# Mutating a minibinder against a lipocalin-like protein

The target is a lipocalin-like domain-containing protein from Flavobacteriaceae: MKKLLLLLTISLTMSCNDSKYAEAIVGEWECVSWIDTASSKEKCNNNAYFSFKKDMTYTSKVGAQETNGIYKIVDGVLYSTPKDKLEIAVEINTLNADTLSFTMSRSGNEEILTLIKKK

The starting binder has 76 residues: SEEEIRRRLEQLPAEELARLFEEFLRENGDPIYYAKKDDKIIVEAKEVIAREGAEKLSEEQKEIMRKYLAPWLALQ

The site consists mainly of two stretches of the target. One runs from a loop carrying L86 into a strand, I88 to E91. The other is a hairpin, M104 to E111, which turns at S107 and G108.

In the starting binder, N28, I32, W72 and L75 gather around target L86. The binder's loop residues Y33 and Y34 lie against the strands, and its helix 3 brings K36, D39 and V43 to target E91 and the hairpin.

All structures and binding outcomes here are computed predictions, and none comes from an experiment. Each variant is compared with the parent sequence, meaning the best design up to that point.

1. What does N28R do in helix 2 of the binder? It makes the modelled interaction much weaker. N28 rests against target L86, whereas the arginine variant cannot be placed reliably on the target. A long, charged side chain may fit poorly beside this leucine, and the parent sequence keeps N28.

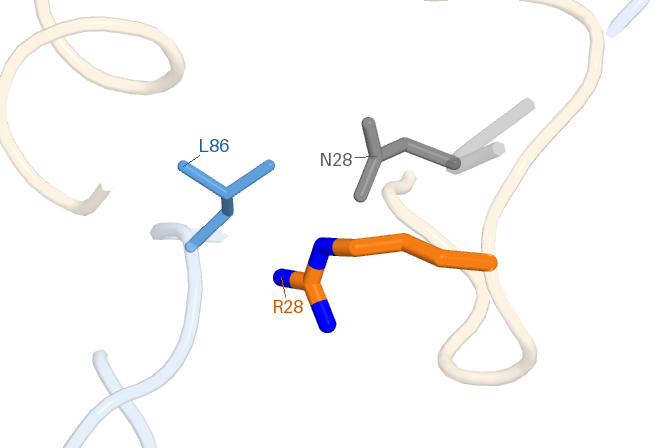
N28R near target L86, with the variant overlaid on the parent's pose; the old side chain is gray, the new one orange and target residues blue. Throughout, dashed lines are the polar contacts of just the one model drawn; some don't hold up in repeat predictions, and the text doesn't count them.

2. How does the binder respond to D39T in helix 3? The modelled interaction gets far weaker, so D39 stays. The aspartate lies against target S105 and R106 and hydrogen-bonds to the backbone of S107 and G108. A carboxylate is well suited to accepting bonds from the backbone NH groups of a turn. Neutral, branched threonine probably cannot do the same job, and no dependable binding position emerges.

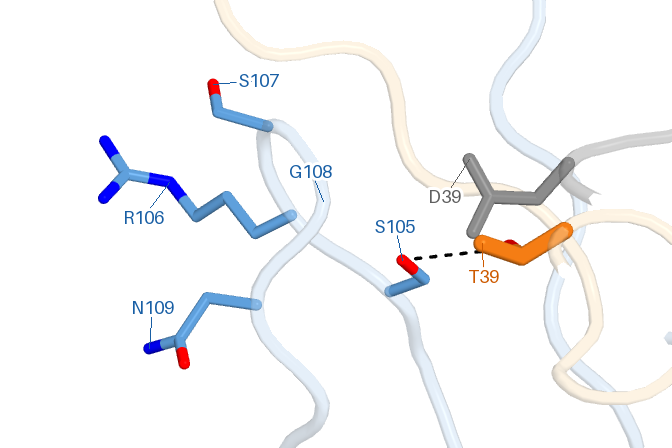
D39T beside target residues S105 to N109.

3. What follows from P71A in helix 4? The modelled interaction gets stronger, and this variant becomes the parent sequence. Proline and alanine both only graze target L86, but elsewhere binder Y33 gains contact with target V90, and binder L75 with target K85. Removing a rigid proline may let the helix settle more comfortably against the site.

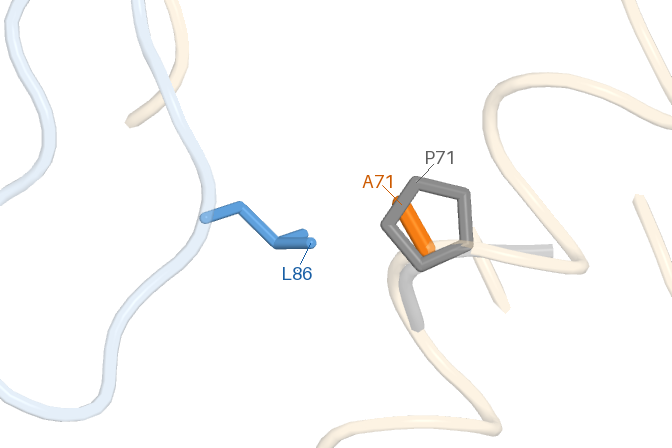
P71A with target L86.

4. What happens with K36Y in helix 3? The modelled interaction weakens sharply, and the mutation is dropped. K36 lies against target E91, hydrogen-bonds to it through the binder backbone and forms a salt bridge with target E110. Tyrosine trades all this for packing against target T103 and S105. Binder D39 gains a hydrogen bond to S105, but binder Y34 loses its backbone bond to that serine, and binder Y33 loses packing with target V90 and E111. The ring seems both to remove a useful charge and to disturb the neighboring loop.

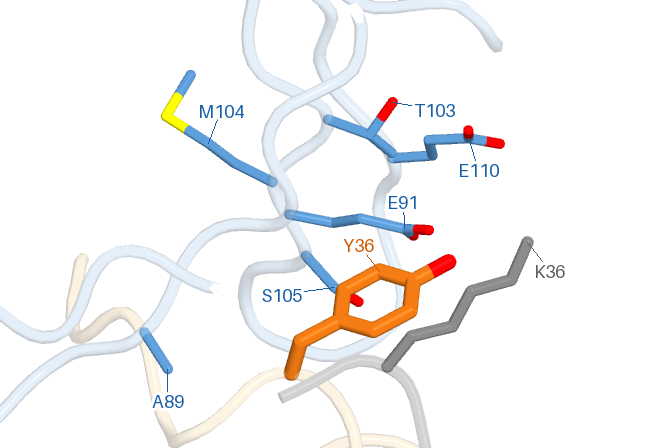
K36Y among target A89, E91, T103, M104, S105 and E110.

5. How does K36N compare with the parent sequence? Its modelled interaction is also much weaker. Asparagine still touches target E91 and hydrogen-bonds to E91 and S105, but the salt bridge to E110 is gone, as is the contact between binder Y34 and target R106. Neutral hydrogen bonds apparently cannot replace a positive charge near these glutamates, so K36 remains.

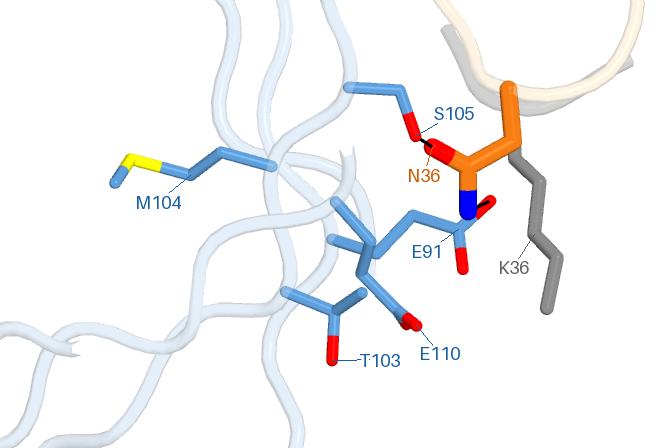
K36N with target E91, T103, M104, S105 and E110.

6. What is the effect of A71V? The modelled interaction becomes far weaker. A71 only brushes target L86, and the valine variant has no reliable placement from which to read contacts. Valine is bulkier and branches near the backbone, which may crowd or strain helix 4. Alanine is retained.

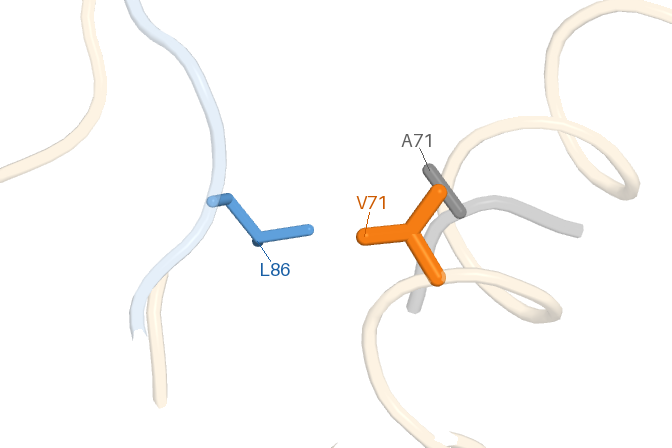
A71V next to target L86.

7. What does A35P do in the binder's loop? It leaves the modelled interaction about the same. Alanine skims target A89 and E91, while proline sits more fully against A89 and binder Y34 loses contact with target R106. The gain and loss may offset each other, and the parent sequence keeps A35.

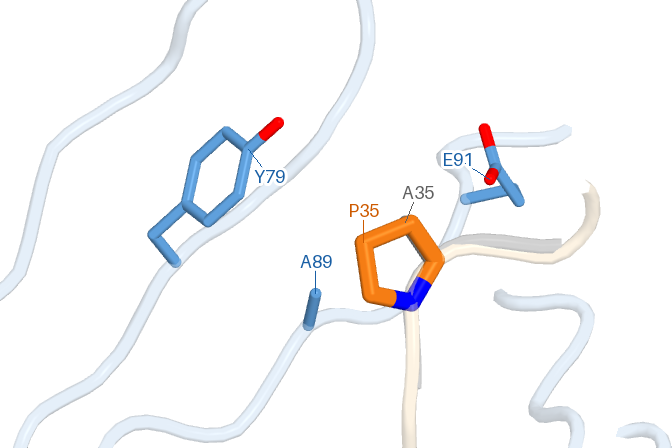
A35P with target Y79, A89 and E91.

8. What if D39N swaps the carboxylate for an amide? The modelled interaction gets much weaker, and D39 is kept. Aspartate bonds to the backbone of target S107 and G108, whereas the asparagine variant's position on the target is uncertain. The two side chains are nearly the same size, which suggests that the turn needs the negative charge or the paired acceptor oxygens.

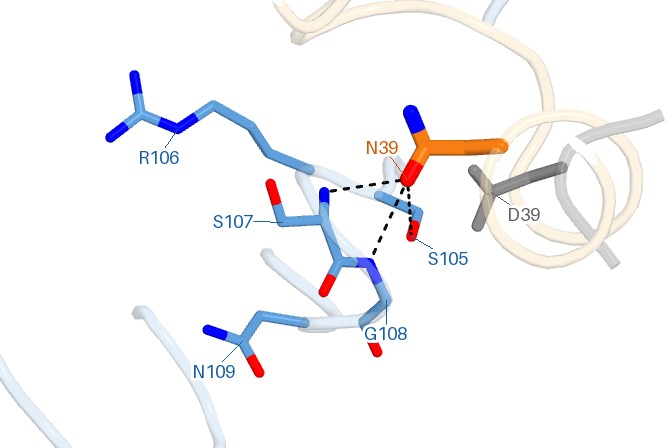
D39N at target residues S105 to N109.

9. How does D39S fare? Again the modelled interaction is far weaker, and the parent sequence stands. No trustworthy complex is predicted. Serine can form hydrogen bonds, but it is uncharged and may be too short to reach the target backbone as aspartate does.

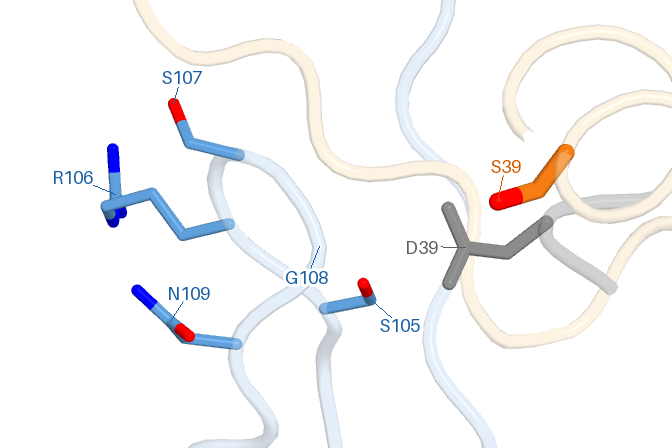
D39S alongside target residues S105 to N109.

10. What comes of G29A in helix 2? The modelled interaction is essentially unchanged, and the mutation is not carried forward. Either residue scarcely reaches target R106. With alanine, binder D30 loses its backbone hydrogen bond to R106 and binder Y33 loses contact with target V90, so neither contact appears indispensable.

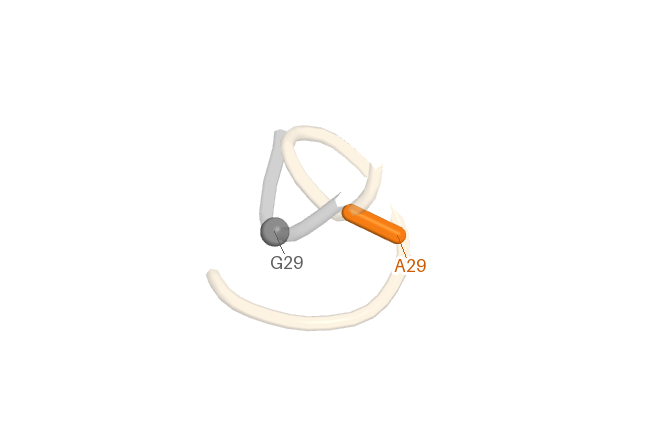
G29A, with no target residue close enough to be drawn.

11. What does P31K change, further along helix 2? The modelled interaction grows stronger, and K31 joins A71 in the parent sequence. Proline lightly touches target I88 and R106, lysine only grazes R106, and binder Y33 loses its contact with target V90. These contacts do not explain the gain. One possibility is that the binder benefits from losing proline's backbone constraint just before the loop.

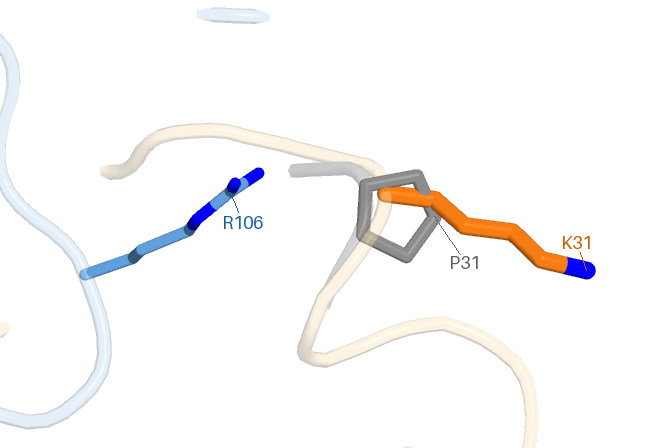
P31K near target R106.

12. What is the result of L75D in helix 4? The modelled interaction weakens greatly, so L75 stays. In the parent, this leucine rests on target D84, K85 and L86, while the aspartate variant cannot be positioned with confidence. The mutation probably removes hydrophobic cover from L86 and brings a negative charge close to the acidic D84.

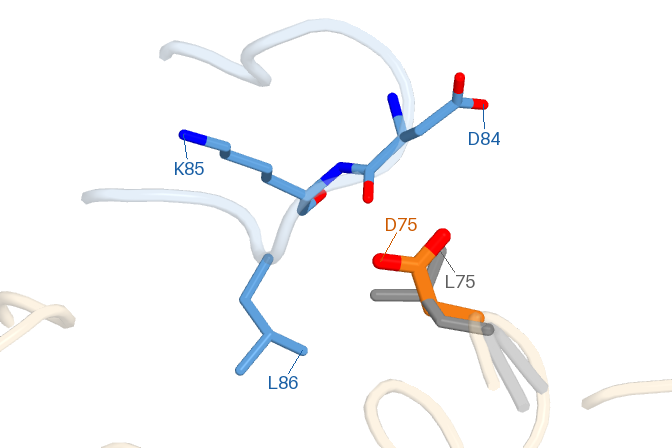
L75D overlaid on the parent's pose, with target D84, K85 and L86.

13. What happens when Y33F removes a hydroxyl from the loop? The modelled interaction holds about level. The hydrogen bond to target E111 disappears, but the ring still contacts target I88, M104, S105, R106 and E111, and the backbone still pairs with target A89. Ring and backbone therefore seem to do most of the work. The parent sequence retains Y33.

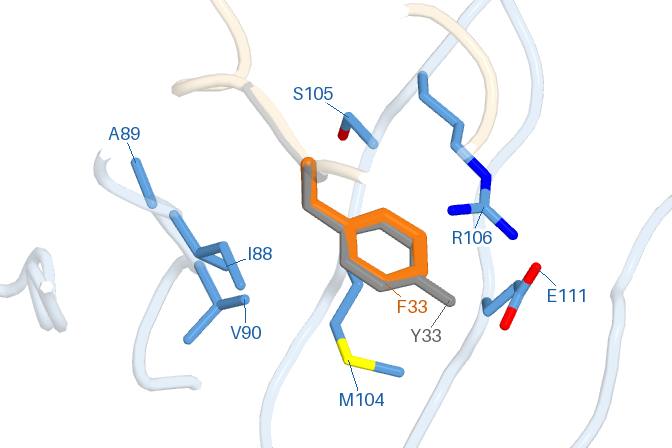
Y33F among target I88, A89, V90, M104, S105, R106 and E111.

14. Where does A71G leave the design? The modelled interaction stays much as it is, and A71 is kept. Glycine, like alanine, hardly meets target L86, although binder F24 loses the contact it has with that leucine in the parent. Taken with proline and valine, this suggests that position 71 needs to be small more than it needs to touch the target.

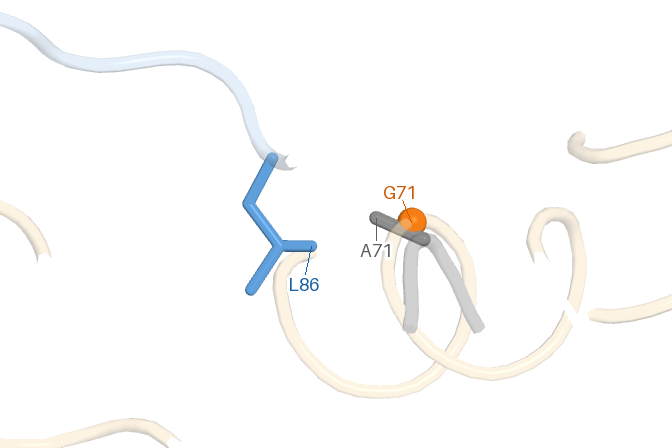
A71G beside target L86.

15. How does K31Y affect the complex? There is no clear change in the strength of the modelled interaction, so K31 remains. Where lysine only brushes target R106, tyrosine lies against target K85, L86 and I88 and hydrogen-bonds to the L86 backbone. However, binder I32 loses contact with L86 and I88, and binder Y34 with R106. The new contacts appear to replace existing ones with little net benefit.

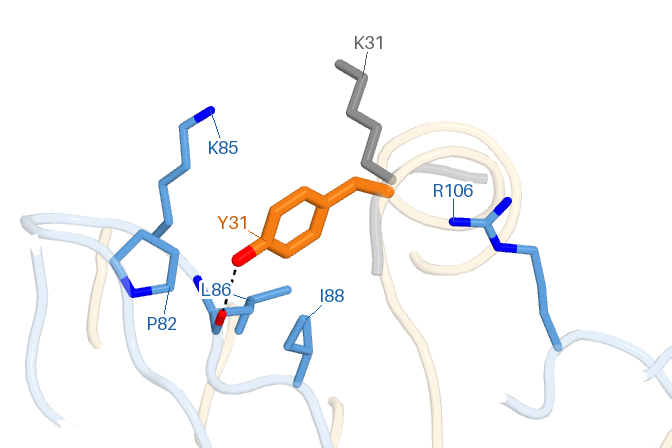
K31Y with target P82, K85, L86, I88 and R106.

16. What does Y34F do to the second loop tyrosine? The modelled interaction comes out about equal, and the parent sequence is unchanged. Both residues pair their backbone with that of target S105 and rest against target R106. The hydroxyl seems dispensable here too.

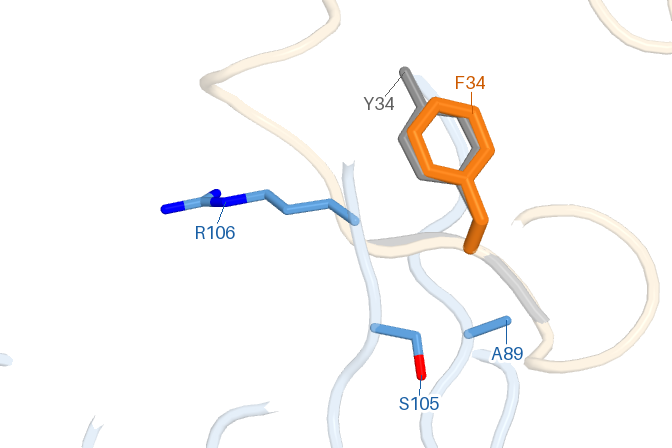
Y34F with target A89, S105 and R106.

17. What if D39F puts a ring at the target's turn? The modelled interaction gets far weaker, and the mutation is discarded. Phenylalanine contacts target S105, R106 and G108 but lacks aspartate's hydrogen bonds to the turn. Binder V43 also loses target S107 and binder L75 loses target D84, although binder Y33 regains target V90. Packing alone seems unable to stand in for the carboxylate.

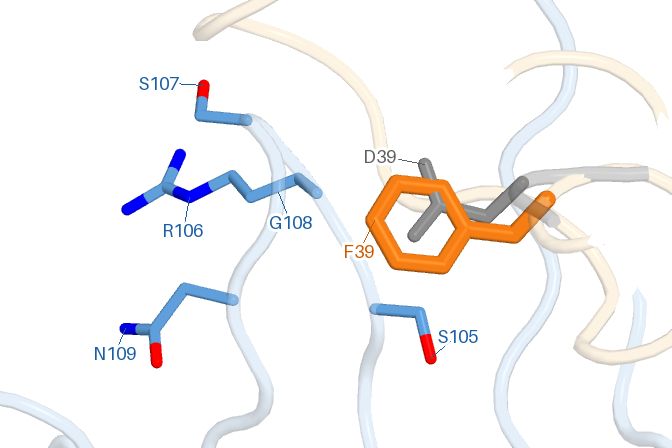
D39F beside target residues S105 to N109.

The best design is variant 11, which carries P31K and P71A. Its interface is predicted with confidence, and its modelled interaction is much stronger than that of the starting binder.

Its sequence is: SEEEIRRRLEQLPAEELARLFEEFLRENGDKIYYAKKDDKIIVEAKEVIAREGAEKLSEEQKEIMRKYLAAWLALQ

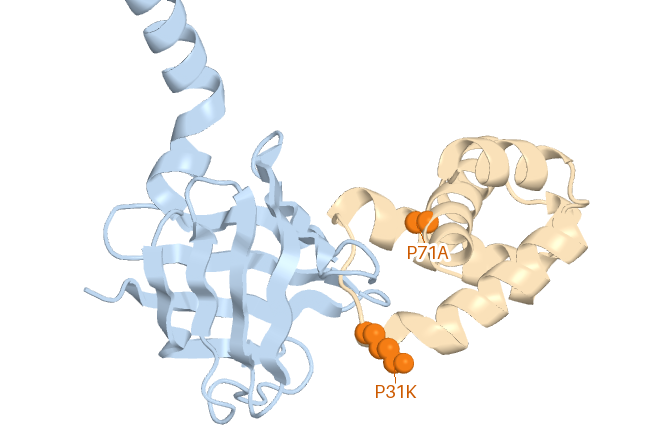
The final complex, with the target pale blue, the binder pale orange and the changed side chains, K31 and A71, as orange spheres.

Against this target, the predictions favor two charged anchors on the binder: aspartate at 39 to bond with the target's turn at S107 and G108, and lysine at 36 beside target E91 and E110. They also favor keeping the binder loop paired with the backbone of target A89 and S105, with either tyrosine or phenylalanine at 33 and 34. Target L86 is covered by binder F24, N28, I32, W72 and L75, of which only positions 28 and 75 are varied here.

At the edge of the interface, the predictions prefer a small residue at binder position 71, alanine or glycine, and lysine or tyrosine in place of proline at 31. They argue against proline and especially valine at 71, neutral replacements at 36 or 39, and arginine at 28 or aspartate at 75 next to target L86.